A tryptophan in a loop, with an arginine next to it, marked one edge of the binding site on SCO5314, an uncharacterized protein from Streptomyces coelicolor. An 82-residue minibinder was varied against this site. Every structure and binding outcome described here was computed, not measured.

Target sequence: MHHTLIVARMAPGAAPDIAKVFAESDSGELPHLVGVNRRSLFEFGDGVYLHLIESDEDPAPTIGRLTGHPEFRQVSERLEPYVSAYDPATWRGPKDAMARCFYRWERTPAG

Starting binder: SEEDARRLAKVYSQLMDEVARIVKAEGGSLSEEAFERAKPHLIRLGKRLLRKYGFTDPDEIEREAIRSQQNAMFLFFIFNNI

Modelled complex:
Amino acid sequence: MHHTLIVARMAPGAAPDIAKVFAESDSGELPHLVGVNRRSLFEFGDGVYLHLIESDEDPAPTIGRLTGHPEFRQVSERLEPYVSAYDPATWRGPKDAMARCFYRWERTPAG
Amino acid sequence: SEEDARRLAKVYSQLMDEVARIVKAEGGSLSEEAFERAKPHLIRLGKRLLRKYGFTDPDEIEREAIRSQQNAMFLFFIFNNI
């Protein structure tokens, strides 16, 4: 199980609008093509956006092959008024929005 | 306003087209140097598009071109390269 945690900013009061974008996108083909098992969106403090993606493998290579897929384009366009880089002055690439996982524990079912 | 939102969406959509074109021309990813070159280019394009779609206030055009460039690159890379 791969975890991707994106950290960004969100507009005040935008949670229902953002949720609608992903509810509509997630009802389509995109999560199946990328291999997303779970998507969770969190709002924290003064407009901090946290986006947890759980997938079987790192989704980045698959998303790269799907560049140009209309649903990717629609998600980006619809999110544009609501979601932005956490610190636009210092953001230089995708890794600047990703939290580094420095510890993981997982209960293994006794079977 | 609702009309302003529609015009901004058209600007953003065309900026996304240009980001995709630049990334394809650079082989699917951007070096730090190519990233820094793309920023002023996208800001200039954004200003031109904002004027094309009826925005006239120079300060508003400057702020919105910068914001739109930042968002186009950010959302492109978050949802197309992670």

That loop pair was the target's W91 and R92, and the binder's second helix lay against it. The first helix met the target's R73, S76, E77 and E80, while the third covered a largely hydrophobic surface including target I6, A8, F22 and L79. Each round mutated the best binder so far, called the parent sequence, and mutations always refer to binder positions.

Round 1 tested F35→Y + I82→Q. F35 had rested against target W91 and R92, and the terminal I82 against target I6 and I53. The variant was predicted to underperform the parent sequence and was dropped. It could not be placed reliably on the target, so contacts offered no explanation, although a polar amide would plausibly suit two isoleucines poorly.

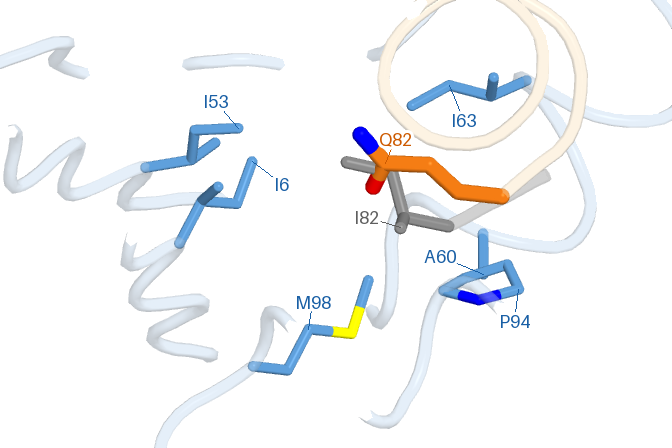
I82→Q near target I6 and I53, with the old side chain gray, the new one orange and target residues blue. In every panel, a dashed line is a polar contact in that particular model; the discussion ignores those that don't recur across predictions.

Round 2 made Y12→F + M16→Y in the first helix. Y12 had hydrogen-bonded to target S76 and touched E77 and E80, while M16 lay against target R73. Modelled binding surpassed that of the parent sequence, and both mutations were kept. F12 retained the same neighbours, and Y16 took over the hydrogen bond to S76 while still contacting R73. The hydroxyl may have been better placed at position 16, but neither mutation was tested alone.

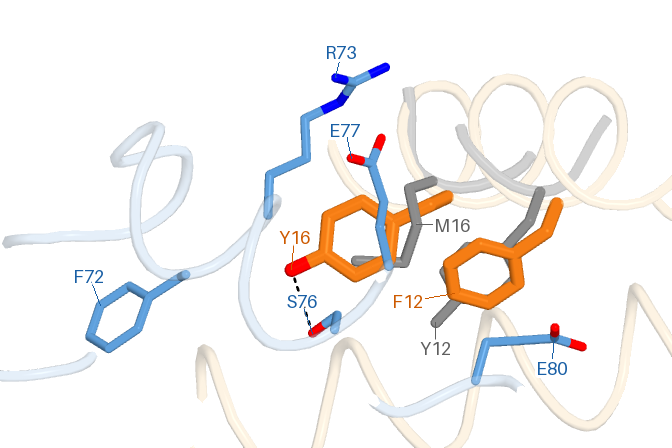
Y12→F + M16→Y beside target R73, S76, E77 and E80.

Round 3 tried F35→Y + Q70→R. F35 had contacted target W91 and R92, and Q70 had grazed target P88. The variant performed on par with the parent sequence in prediction and was not adopted. Y35 added a hydrogen bond to the W91 backbone and R70 settled against P88, but binder E32 lost its salt bridge to R92, perhaps cancelling those gains.

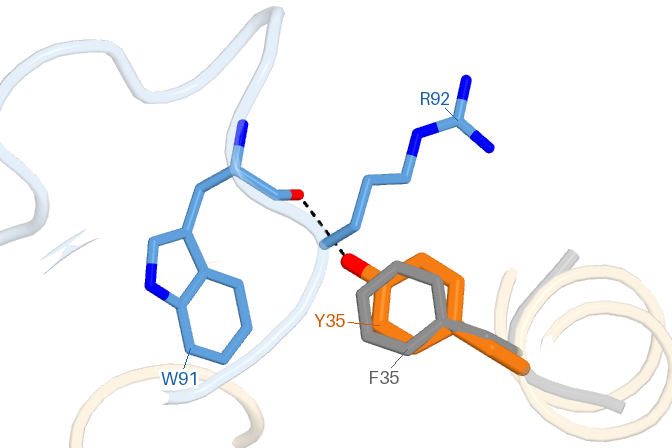
F35→Y beside target W91 and R92.

Round 4, D17→E, lengthened an acid that had formed a salt bridge with target R73. Predicted binding weakened, so the aspartate stayed. E17 kept the bridge, while elsewhere binder E32 lost its pairing with target R92. The extra methylene may have shifted the binder, though the local contacts did not explain the loss.

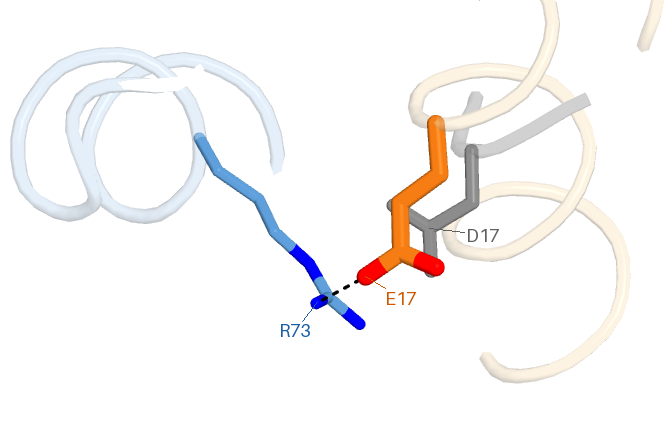
D17→E beside target R73.

Round 5 introduced S68→L in the third helix, where the serine had made no consistent target contact. The computed result was a gain in affinity, and the leucine joined the parent sequence. L68 only brushed target E80, so contacts explained little. Leucine favors helices more than serine does and may have steadied this one.

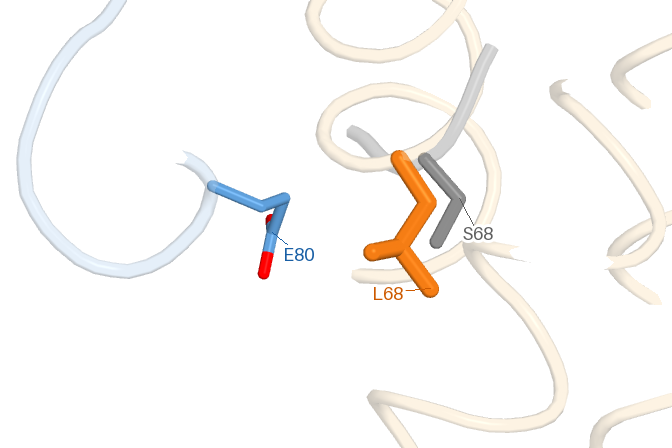
S68→L near target E80.

Round 6 combined E32→D + I82→L. E32 had formed a salt bridge with target R92, and I82 had touched target I6 and I63. In the modelled complex, the variant bound about as favorably as the parent sequence, which was retained. L82 added target I53 and a backbone hydrogen bond to A60, but D32 scarcely reached R92, and binder E36 lost its bridge there too. Gains at one end possibly offset losses at the other.

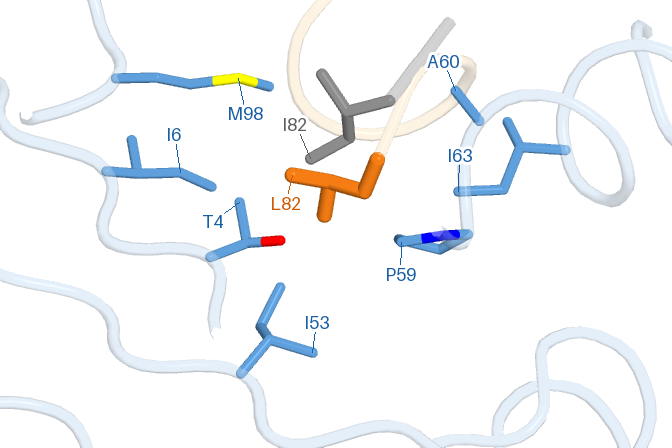
I82→L among target I6, I53, A60 and I63.

Round 7 tested F79→E, replacing a ring that had lain against target F22 and L79. The variant roughly matched the parent sequence in predicted binding and was not kept. E79 contacted target F72 instead, while the backbones of binder N80 and N81 gained hydrogen bonds to target R39 and H51. That rearrangement may have compensated for the lost hydrophobic contact.

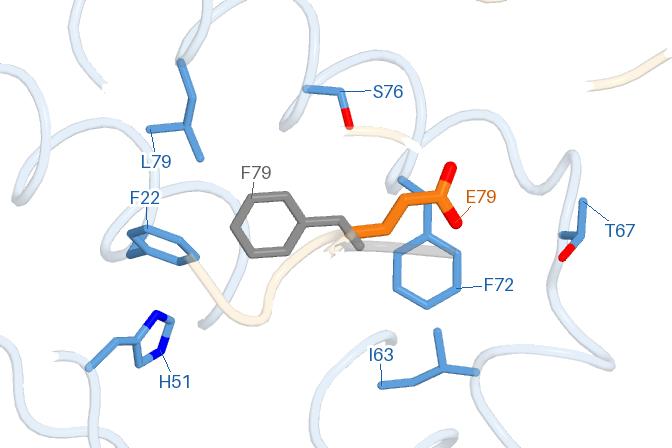
F79→E with target F22, F72 and L79.

Round 8 made L68→Y + F74→V. L68 had skimmed target E80, and F74 had nestled among target A8, S84, A85 and W91. Computed binding probably fell short of the parent sequence, which stayed in place. Y68 remained peripheral, V74 reached only A85 and W91, and binder R67 lost its salt bridge to E80. Valine may have been too small for the pocket, though its effect was not isolated.

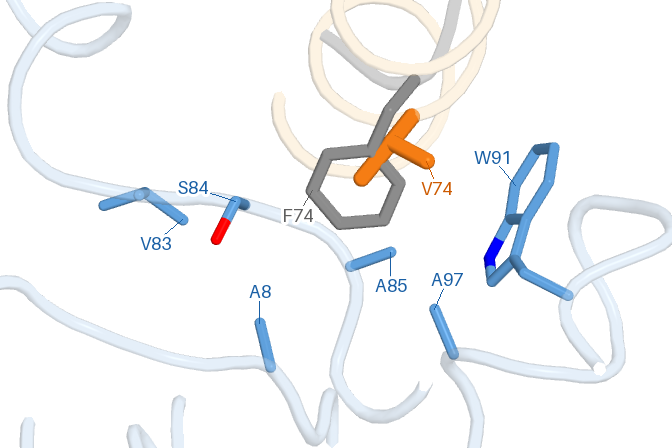
F74→V among target A8, S84, A85 and W91.

Round 9 tried E32→D + E36→D, shortening two second-helix acids that had each formed a salt bridge with target R92. The variant was predicted to perform better than the parent sequence and replaced it. Both aspartates kept their bridges, and the D32 backbone gained a hydrogen bond to R92. Since the round 6 variant also carried D32 without benefit, the shorter, less flexible acids may have worked best together, or D36 may have supplied the gain.

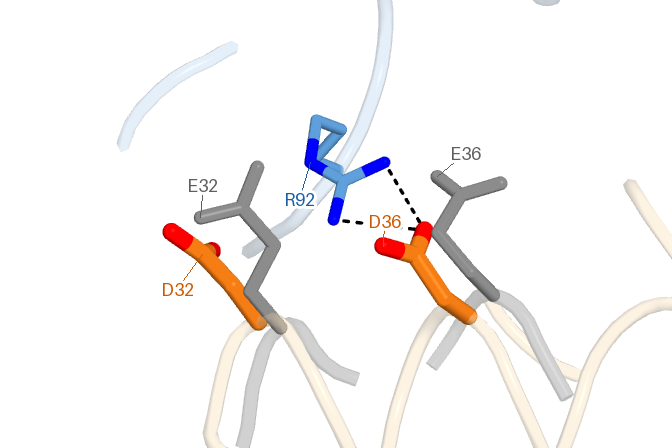
E32→D + E36→D around target R92.

Round 10 combined F35→Q + N80→W. F35 had leaned on target W91 and R92, and N80 on target F72. Predicted binding was essentially unchanged, and neither mutation was carried forward. Q35 traded the ring's contacts for a hydrogen bond to the R92 backbone. W80 spread across target I63, F72 and V75 and made hydrogen bonds to T67, F72 and S76. A gain at position 80 may have balanced a loss at 35.

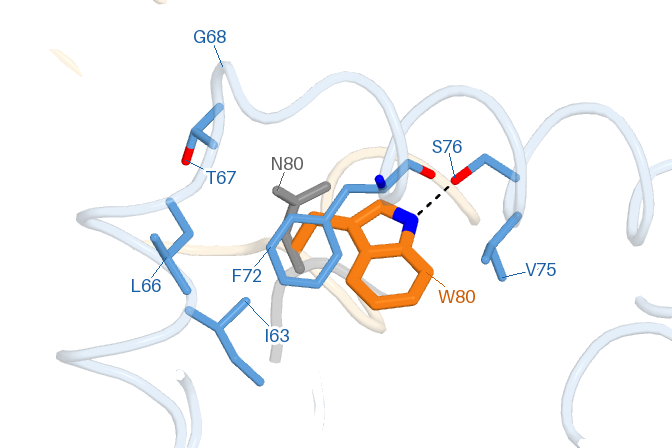
N80→W among target I63, T67, F72, V75 and S76.

Round 11 tested S13→Y + M73→R. S13 had hydrogen-bonded to target E77, and binder M73 had rested on target W91. The calculation gave a large loss in affinity, and the pair was discarded. Y13 kept the hydrogen bond and also touched target R73, whereas the binder's new arginine hardly reached W91. Crowding at position 13 or positive charge near the target's R92 loop could have contributed, but the contacts did not account for so large a drop.

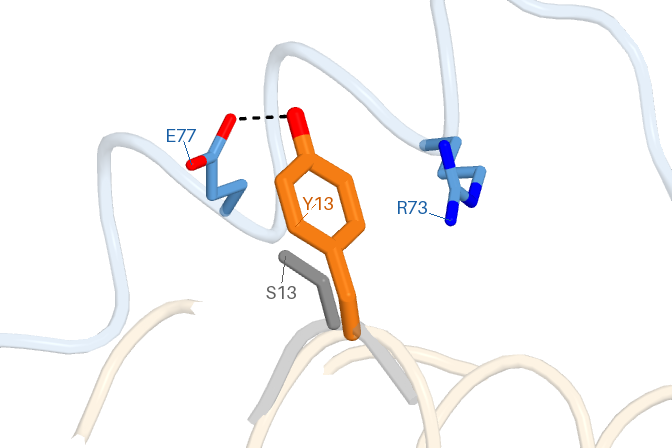
S13→Y beside target R73 and E77.

Round 12 made D17→R + F74→Y. D17 had paired with target R73, and F74 had sat among target A8, S84, A85, W91 and A97. The modelled variant bound less favorably than the parent sequence and was set aside. Y74 kept the same neighbours, but R17 put a positive charge beside R73. Repulsion replacing attraction was the likeliest cause, although burying the tyrosine hydroxyl may also have cost something.

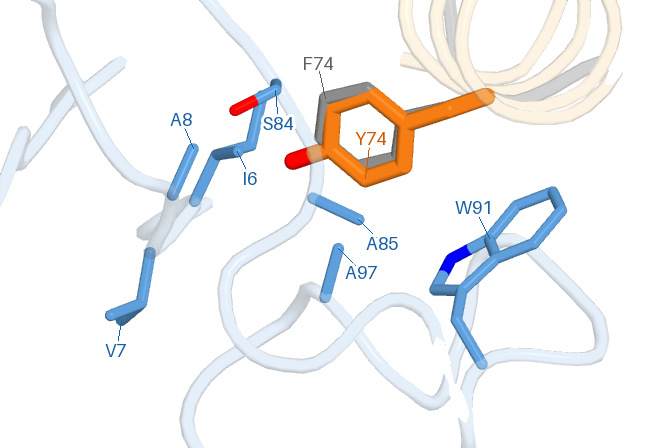
F74→Y among target A8, S84, A85, W91 and A97.

Round 13 tried F35→H + I82→L. F35 had touched target W91 and R92, and I82 target I6 and I53. In prediction the variant stood about level with the parent sequence, which was kept. H35 held R92 but not W91, while L82 preserved the isoleucine's contacts and added target P59. As in round 6, leucine appeared to be a workable hydrophobic substitute.

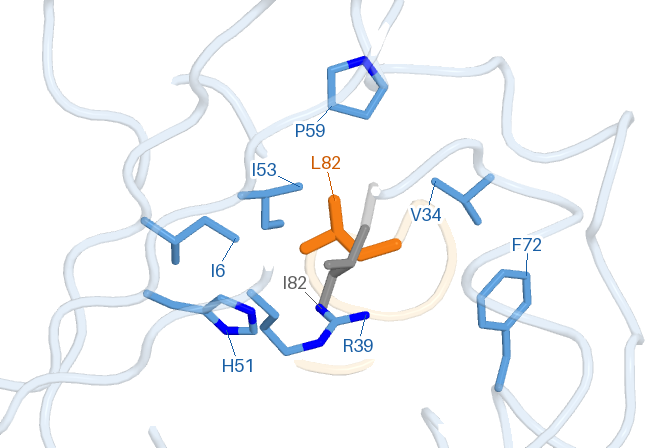
I82→L near target I6, I53 and P59.

Round 14 introduced F77→L, at a ring that had contacted target W91 and P94. Computed binding paralleled that of the parent sequence, so the phenylalanine remained. L77 reached both of the same residues, suggesting that this position needed hydrophobic bulk more than aromaticity.

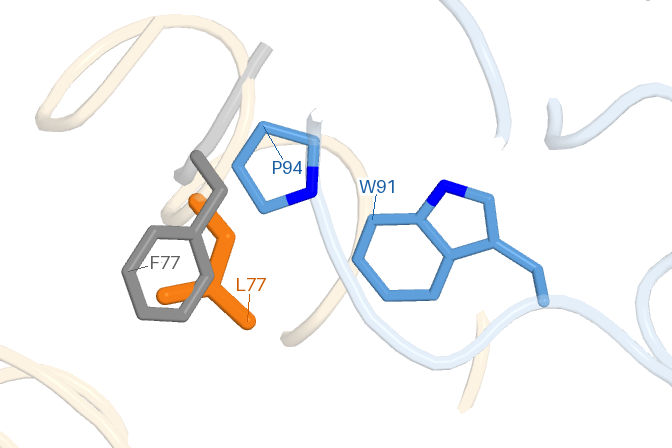
F77→L beside target W91 and P94.

Round 15 combined F35→R + I82→V. F35 had lain against target W91 and R92, and I82 against target I6 and I53. The variant was predicted to perform worse than the parent sequence and was dropped. R35 touched R92 and hydrogen-bonded to its backbone, but binder D32 and D36 lost their salt bridges, and V82 moved to target A60 and G64. The new arginine may have competed for the acids, and valine may have been too short for the old site.

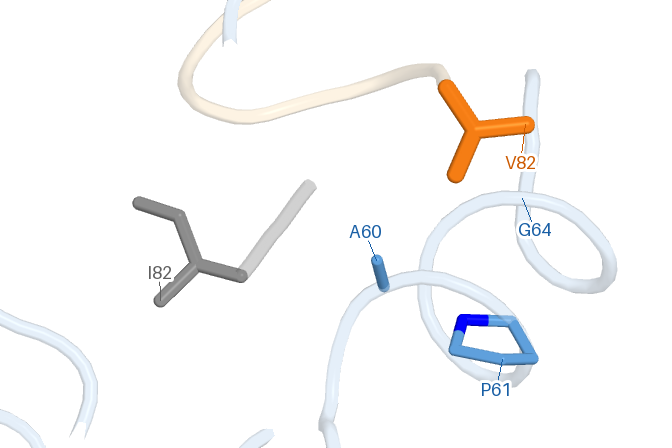
I82→V near target A60, P61 and G64, with the old binder laid onto the new pose.

The best design overall was the parent sequence from round 9, carrying Y12→F + M16→Y + E32→D + E36→D + S68→L. Its predicted binding was far better than that of the starting binder, and its interface was modelled with moderate confidence.

Final binder: SEEDARRLAKVFSQLYDEVARIVKAEGGSLSDEAFDRAKPHLIRLGKRLLRKYGFTDPDEIEREAIRLQQNAMFLFFIFNNI

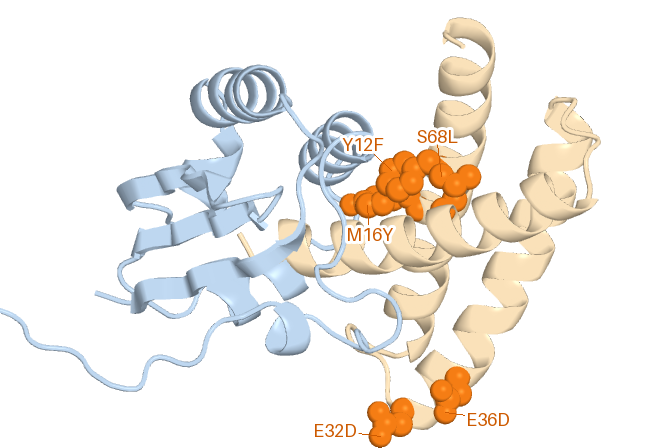
The whole final complex, with the target pale blue, the binder pale orange and side chains that differ from the start as orange spheres.

Taken together, the predictions favored a hydrophobic third helix flanked by acids facing the target's arginines. At the centre, they favored binder F74 in the pocket between target A8 and W91, phenylalanine or leucine at 77, and isoleucine or leucine at 82 against target I6 and I53. Binder L75 and I78 extended this core, and R67 and N71 engaged target E80, though none of these was varied. On the flanks, the predictions favored binder F12 with Y16 over target S76, aspartate at 17 for target R73, and aspartates at 32 and 36 for target R92. Leucine was preferred to serine at 68 despite little contact.

Binder positions 35, 70, 79 and 80 accepted some changes without net benefit. The predictions argued against a longer acid at 17 and, with the caution that these came in pairs, against arginine at 17, 35 or 73, tyrosine at 13 or 74, glutamine or valine at 82, and probably valine at 74.